The target was the ribosomal processing cysteine protease Prp from Anaerovibrio.

Target sequence: MRRDRQKVDGGIEITVYRNKEDRIFGYTVAGHHGQRGSSIVCAGVSVLAQTTLKGLGEHLMRLHNLSRSNPDSLSAYLKYKVAPGDLQVRLTTDLDDITDALLETMLIGLYDIYDERIRENDLDGVHIFEIQQDQEV

Starting nanobody, numbered sequentially along the chain: QVQLQESGGGLVQAGGSLRLSCVASGRISDSYAMVWFRQAPGKERKFVAAILDGFTSYAESVKGRFTISRDNAKNTVHLQMNSLKPEDTAVYYCHSYDYSTGDEYWGKGTQVTVSS

A model of the two together, with the target as the first chain:
């Protein structure tokens, strides 16, 4: 149980999914930041999360010789949702050193943002949860 | 500031097709998600489709019938709507969210009417 249903307004909730071998296979980013002082935090989280999705897509397209002209070709390896306030990314293929590097680098950046918020005593700005879950390959 | 303008709506028979366009004034970077919403009379505005870079998402009710695409050179997003049904009748709104500022941009909407 991560949080109750009364998530703090203006907060960003990040969930990272690890398999039982402690490797990251997915993540979600939820929430919108409408408060003026937190737009830089929202931008940092958004860039990290979106760039990681782009990097995973690029890697998988090259690994599996996929064509950008077929938008369904990537869906065999990567499930995703991109919507306002709701980014969901989940690998449905074997993990490799490149997926590990991309996802762990994203998480390093997210914790850097989180640590800065804690140092500035902004306890409601960014929340990061890591959850163990079976990957559906 | 970004201003969005939709076009391509109209009256069409069930089973027909329409192509909506949304042109943005000013530059839209790859960091902007572009979204189509629709609102039927007396109903809440509902998500239809989104595109971020080349990644797309669709409401379940339109999967396989609608296709969102983006032409960054023309600063334009399209919604190709095929196999239209009367329940697709709504005002369709183009929407963009700037993750860096939290600003939202909405178009004025374009009416789509699907007759039986």
């Amino acid at each position: 149980m991560r949080r109750d249903r009364q998530k703090v307004d203006g907060g960003i909730e990040i969930t990272v999914y690890r398999n039982k071998e402690d490797r990251i296979f997915g993540y979600t980013v939820a929430g919108h930041h409408g408060q003026r002082g937190s737009s830089i935090v929202c931008a940092g989280v958004s860039v990290l999360a979106q760039t990681t999705l782009k990097g995973l897509g690029e890697h998988l397209m090259r690994l599996h010789n996929l064509s950008r002209s077929n938008p369904d070709s990537l869906s065999a390896y990567l499930k995703y949702k991109v919507a306002p306030g709701d980014l969901q990314v989940r690998l449905t293929t074997d993990l490799d050193d490149i997926t590990d590097a991309l996802l762990e680098t994203m998480l390093i950046g997210l914790y850097d943002i989180y640590d800065e918020r804690i140092r500035e005593n902004d306890l409601d700005g960014v929340h990061i949860f890591e959850i163990q879950q079976d990957q559906e390959v | 500031q970004v201003q969005l303008q939709e076009s391509g709506g109209g009256l069409v028979q069930a089973g027909g097709s329409l192509r909506l366009s949304c042109v943005a004034s000013g530059r839209i970077s790859d960091s902007y998600a572009m979204v189509w919403f629709r609102q039927a009379p007396g109903k809440e505005r509902k998500f239809v489709a989104a595109i971020l870079d080349g990644f797309t998402s669709y409401a379940e009710s339109v999967k396989g019938r609608f296709t969102i695409s983006r032409d960054n050179a023309k600063n334009t997003v399209h919604l190709q709507m095929n196999s239209l049904k009367p329940e697709d009748t709504a005002v369709y709104y183009c929407h963009s969210y700037d993750y860096s500022t939290g600003d939202e941009y909405w178009g004025k909407g374009t009416q789509v009417t699907v007759s039986s």

All structures and binding effects were predicted by computation rather than measured.

## Variant 1: Y99F

Introduced into the starting design, Y99F was predicted to impair binding. Tyr99, in the binder's CDR3, had rested against Ser46 and Gln50 on a target helix, whereas the Phe99 variant could not be placed reliably. The swap removed only a hydroxyl group, which suggested that a polar tip suited these polar neighbors. The starting design remained the incumbent, the best design so far.

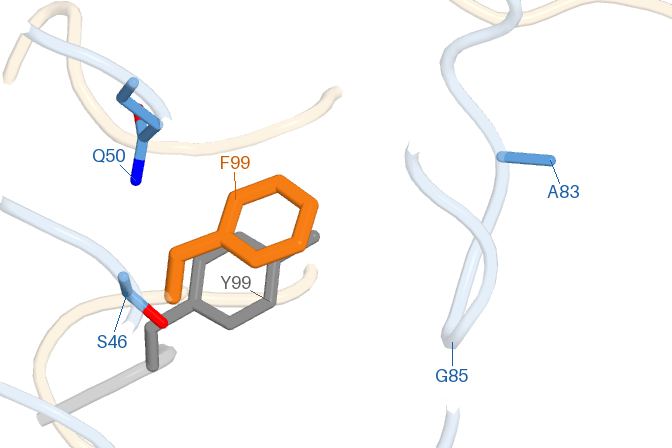
Y99F near target Ser46 and Gln50, with the old side chain in gray, the new one in orange and target residues in blue. The close-ups each come from a single predicted structure, whose polar contacts are dashed; a bond that most other predictions lack is treated as absent in the text.

## Variant 2: D53Y/T56Y

The double swap D53Y/T56Y was predicted to be affinity-enhancing. In the binder's CDR2, Asp53 had lain against target Lys54, and Tyr53 kept that contact while also reaching Gln50. Binder Thr56 had only grazed target Tyr80, but Tyr56 packed against Pro71, hydrogen-bonded to Asp72 and made a backbone hydrogen bond to Tyr80.

Tyrosine offers both a broad ring and a hydrogen-bonding tip, and position 56 appeared to use both, although this variant could not divide the credit between the swaps. Both were carried forward.

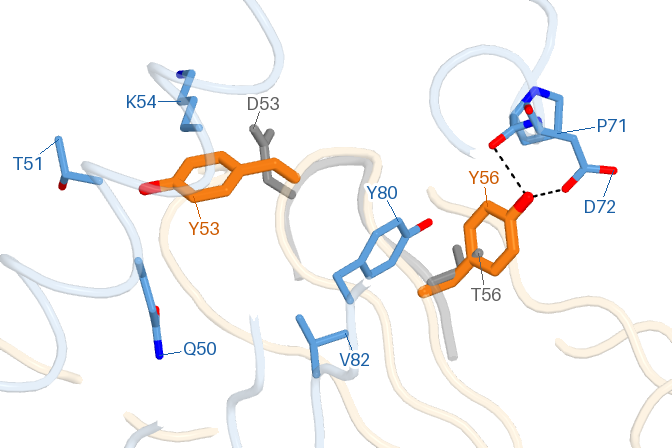
D53Y/T56Y with target Gln50, Lys54, Pro71, Asp72 and Tyr80.

## Variant 3: F55M

F55M was expected to weaken binding greatly. In the incumbent, Phe55 of CDR2 sat among the target's helical residues Leu53, Lys54 and Leu74 and its strand residues Leu78, Tyr80 and Val82. With methionine there, no dependable model of the complex emerged. Methionine is also hydrophobic, so this largely nonpolar pocket probably needed the shape and rigidity of a ring as well. Phe55 was retained.

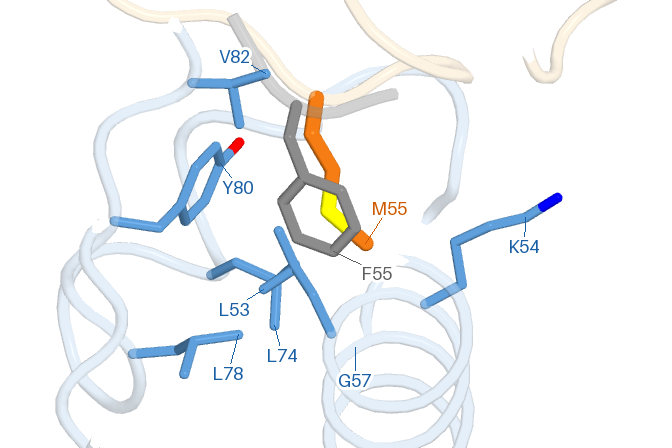
F55M among target Leu53, Lys54, Leu74, Leu78, Tyr80 and Val82.

## Variant 4: L52P/F55R

With L52P/F55R, the predicted affinity fell sharply. Binder Leu52 had touched target Gln50 and Val82, next to the pocket occupied by Phe55, and the variant's position on the target was uncertain. Proline restricts the backbone and removes an amide hydrogen, while arginine would bring a charge among the target's leucines. Either CDR2 swap could have done the damage, and neither was kept.

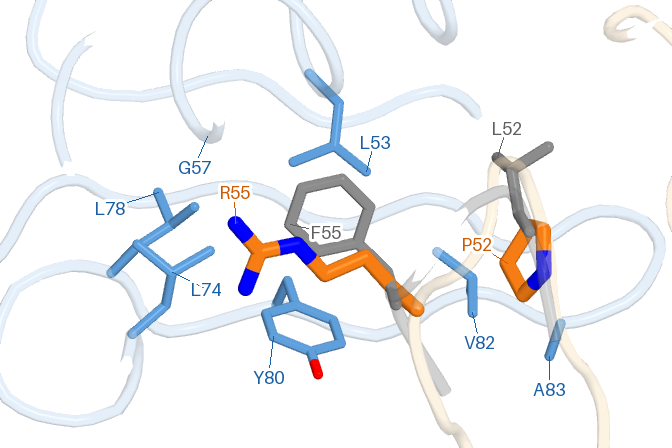
L52P/F55R laid onto the incumbent's pose, with target Leu53, Leu74, Leu78, Tyr80 and Val82.

## Variant 5: F55Q/Y97V

Swapped into the incumbent, F55Q/Y97V severely impaired predicted binding. Glutamine replaced the binder's pocket-filling ring with a polar amide, and valine shortened CDR3 residue Tyr97, which had leaned on His33 in a target loop. No new contacts could be assigned with confidence. The result with F55M made position 55 the likelier cause, but a cost from Y97V could not be excluded. The incumbent stood.

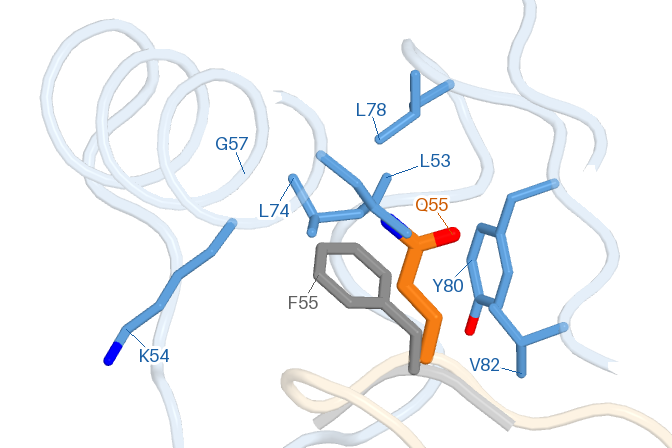
F55Q superimposed on the incumbent's pose, with target Leu53, Lys54, Leu74, Tyr80 and Val82.

## Variant 6: S57Y/E104N

S57Y/E104N was computed to be strongly affinity-reducing. Ser57 in CDR2 had nestled against target Val82 and hydrogen-bonded to its backbone, while Glu104 in CDR3 had bonded to the backbone of target Gly34. The variant had no well-defined binding mode. Tyrosine may have been too bulky so close to the target strand, or asparagine too short to replace glutamate. Both swaps were discarded.

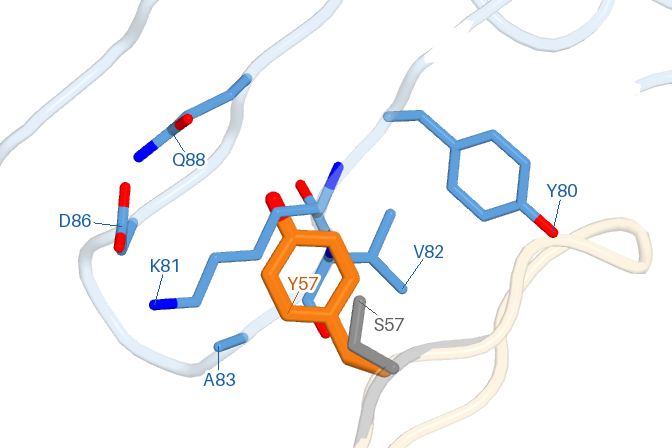
S57Y laid onto the incumbent's pose beside target Tyr80, Lys81, Val82 and Ala83.

## Variant 7: S31T/Y56N

S31T/Y56N was expected to weaken binding. Ser31 in CDR1 had only brushed target Gln50, whereas binder Tyr56 had engaged Pro71, Asp72 and Tyr80. The new complex was too uncertain to interpret. Asparagine plausibly lacked the surface and reach of tyrosine, although the added methyl group at position 31 might also have mattered. The incumbent was unchanged.

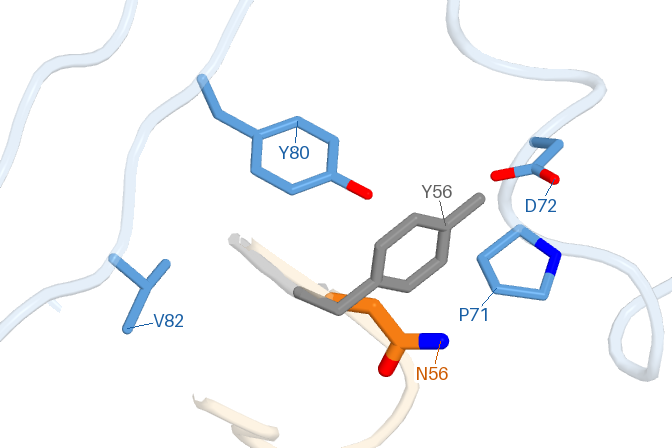
Y56N with target Pro71, Asp72, Tyr80 and Val82.

## Variant 8: F55R

With F55R alone, the computed affinity dropped steeply. The binder lost the ring that had fitted among target Leu53, Leu74, Leu78 and their neighbors, and it no longer adopted a convincing pose. Arginine was thus enough for a large predicted loss without L52P, probably because burying a charge among nonpolar side chains is costly. Phe55 again stayed.

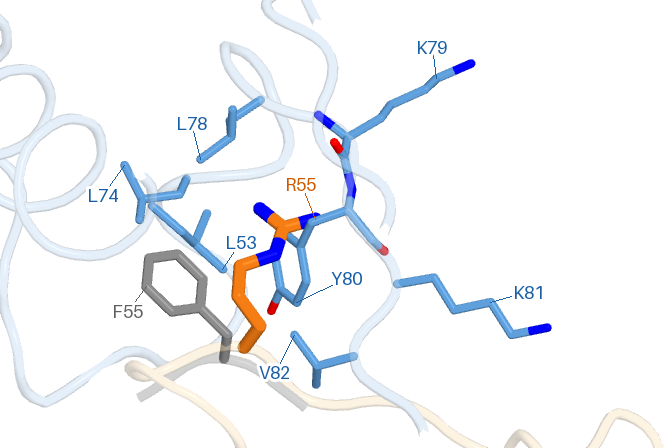
F55R overlaid on the incumbent's pose, with target Leu53, Leu74, Leu78, Tyr80 and Val82.

## Variant 9: Y53R/G54A

Placed in the incumbent, Y53R/G54A was predicted to impair binding severely. Binder Tyr53 had packed against target Gln50 and Lys54, and binder Gly54 had made marginal contact with target Tyr80. Neither replacement could be located reliably at the interface. Arginine may have been repelled by the target's lysine, or alanine may have altered the CDR2 turn, but the pair left these possibilities unresolved. Neither swap was adopted.

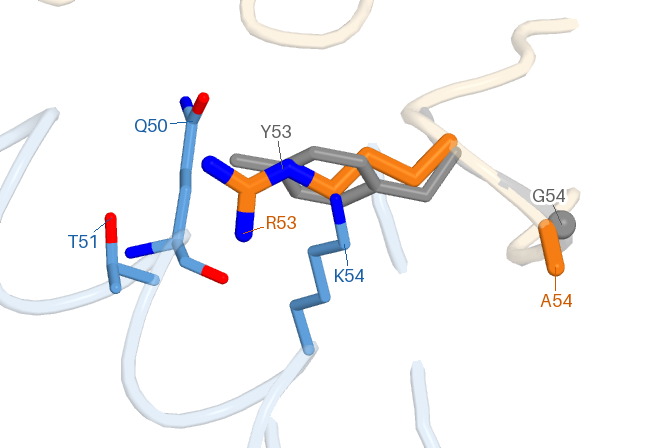
Y53R/G54A laid onto the incumbent's pose near target Gln50, Thr51 and Lys54.

## Variant 10: G54I

The prediction for G54I was enhanced affinity. Where the binder's glycine had scarcely reached target Tyr80, isoleucine packed against Met61 and Leu74, presumably covering hydrophobic surface that had gone unused. Hydrogen bonds also appeared elsewhere, from binder Tyr53 to target Glu58 and Arg68, and from binder Tyr97 to target Ser46.

Position 54 evidently did not require glycine, which shifted suspicion for the preceding result toward Y53R without proving the case. G54I joined the incumbent.

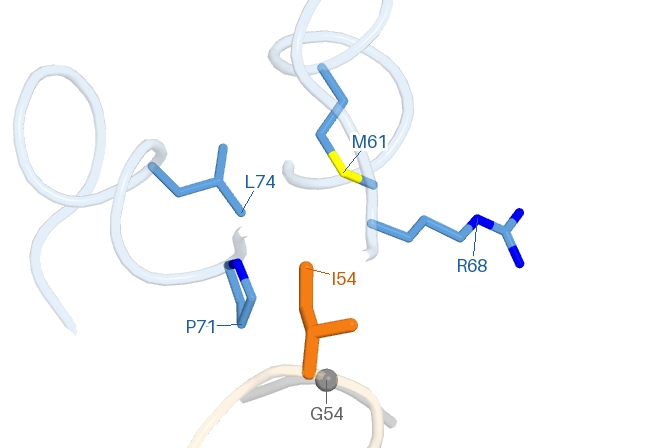
G54I with target Met61, Arg68, Pro71 and Leu74.

## Variant 11: Y32T/Y97D

Y32T/Y97D was expected to improve binding. Position 32 in CDR1 made no consistent contact with the target as either tyrosine or threonine. In CDR3, Tyr97 had hydrogen-bonded to target Ser46, whereas Asp97 merely skimmed target His33. Binder Tyr99 also lost its packing against Ser46 and a hydrogen bond to target Lys54.

These contact changes, mostly losses, did not explain the gain, and neither swap was tested alone. Both were carried forward.

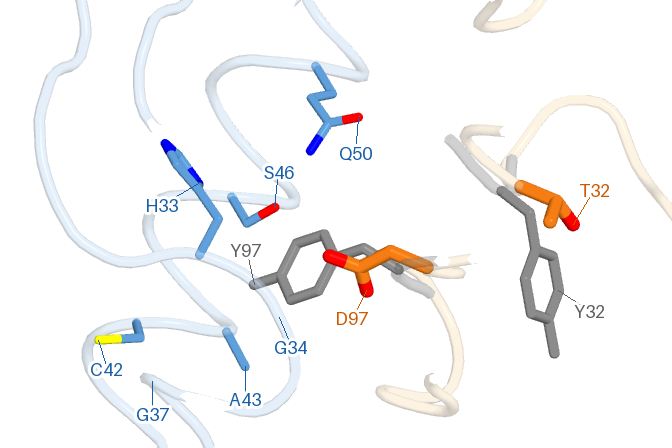
Y32T/Y97D with target His33, Gly34, Ser46 and Gln50.

## Variant 12: L52P

With L52P, the modelled affinity for the target fell a long way. Binder Leu52 had packed against target Gln50, and the proline variant yielded no trustworthy pose. So large a loss from so modest a contact pointed to the backbone: proline may have distorted the stretch of CDR2 that presented residues 53 to 57. Leucine was kept.

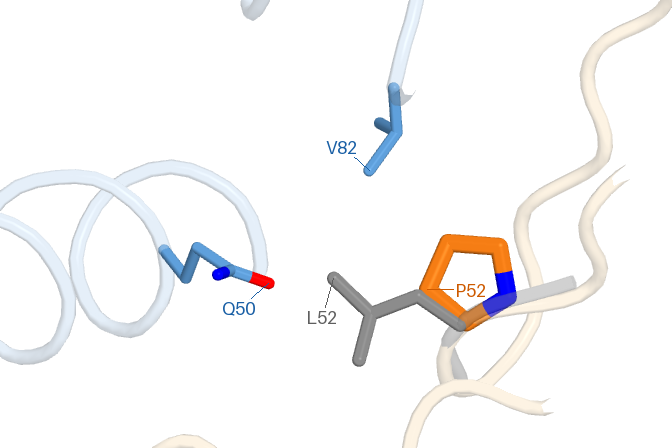
L52P beside target Gln50 and Val82.

## Variant 13: Y53K

Swapped into the incumbent, Y53K greatly impaired predicted binding. Binder Tyr53 had packed against target Lys54 and Glu58 and hydrogen-bonded to Glu58 and Arg68. The new lysine still touched Lys54 and formed a salt bridge with Glu58, but the link to Arg68 was gone. Target Lys54 also gained a hydrogen bond with the backbone of binder Ser31 and a contact with binder Leu52.

The new interactions did not compensate. A neutral ring that could bond to both acidic and basic partners probably suited this site better than a positive charge near target Lys54 and Arg68. Tyr53 stayed.

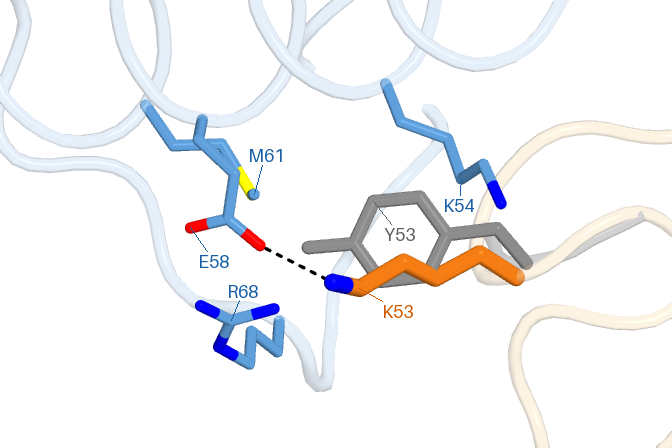
Y53K with target Lys54, Glu58, Met61 and Arg68.

## Variant 14: Y56T

The reversion Y56T was predicted to be affinity-reducing. Binder Tyr56 had packed against target Pro71 and made hydrogen bonds to Asp72 and Tyr80, but threonine only grazed Tyr80 and Val82. Binder Tyr99 regained its contact with target Ser46 without making up the difference. This single swap isolated a contribution from Tyr56, most likely through its reach to Pro71 and Asp72, and the tyrosine was retained.

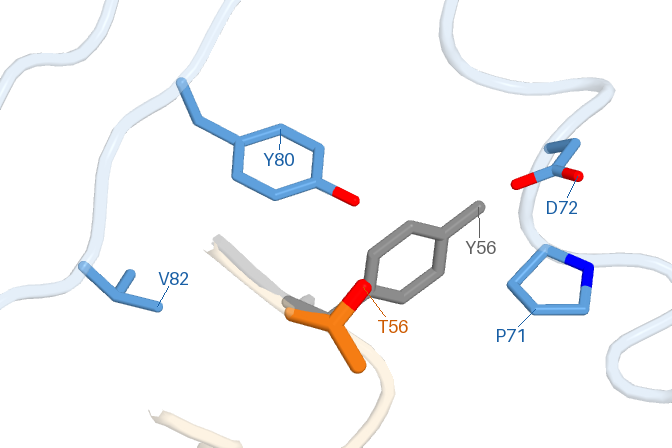
Y56T near target Pro71, Asp72, Tyr80 and Val82.

## Variant 15: S57N/Y99F

S57N/Y99F was expected to weaken binding. Like serine, binder Asn57 packed against target Val82 and bonded to its backbone. Binder Tyr99 had rested on target Val47 and Gln50, whereas Phe99 lay against Ala43, Ser46 and Val47 in a shifted pose. Binder Asp30 gained a salt bridge with target Lys54, binder Ser31 touched the same lysine, and binder Ala33 made a backbone hydrogen bond to Gln50. Meanwhile, binder Phe55 lost contact with Val82.

The shift may have added peripheral contacts at the expense of the central pocket. The result agreed with that for Y99F alone, leaving the effect of S57N unknown. Neither swap was kept.

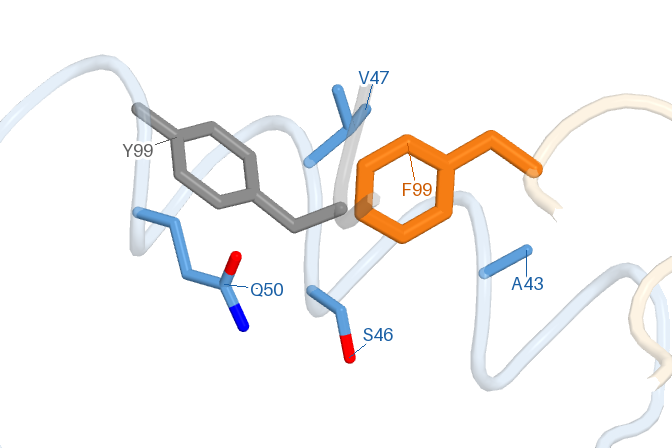
Y99F, with the incumbent laid onto the variant's pose, beside target Ala43, Ser46, Val47 and Gln50.

## The resulting design

The best design overall was variant 11, which carried Y32T/D53Y/G54I/T56Y/Y97D. It was predicted to bind far better than the starting nanobody, and its interface was modelled with moderate confidence.

Final sequence: QVQLQESGGGLVQAGGSLRLSCVASGRISDSTAMVWFRQAPGKERKFVAAILYIFYSYAESVKGRFTISRDNAKNTVHLQMNSLKPEDTAVYYCHSDDYSTGDEYWGKGTQVTVSS

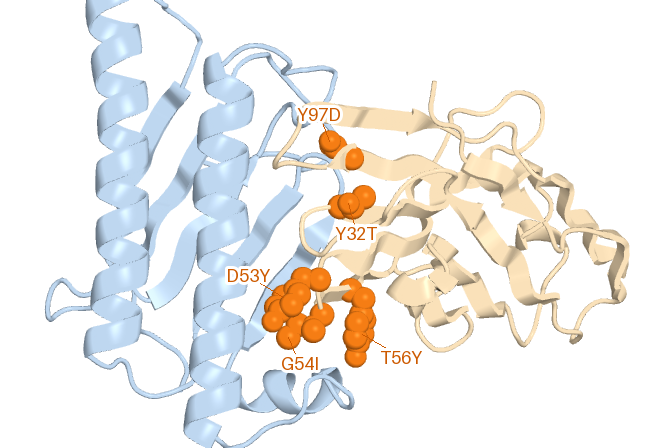
The whole final complex, with the target in pale blue, the binder in pale orange and the side chains that differ from the start as orange spheres.

## What the predictions favored

The predictions favored an interface carried by CDR2, with Phe55 in the target's hydrophobic pocket by Leu53, Tyr80 and Val82. Around it they preferred tyrosine at binder position 53 to bond with target Glu58 and Arg68, hydrophobic isoleucine at 54 to cover Met61 and Leu74, and tyrosine at 56 to reach Pro71 and Asp72. Binder Leu52 and the small, hydrogen-bonding Ser57 flanked this stretch, although position 57 was never varied alone.

Outside CDR2, tyrosine was preferred to phenylalanine at binder position 99, against target Val47 and Gln50. Binder Thr32 and Asp97 were favored as a pair for reasons that remained unclear. Binder Val35, Phe37 and Phe47 gathered around target Pro84 and were not tested.

The changes to avoid, by these predictions, were a flexible or charged substitute for the ring at binder position 55, proline at 52, a positive charge at 53, a short side chain at 56 and, less certainly, a polar amide at 55 or a bulky residue at 57.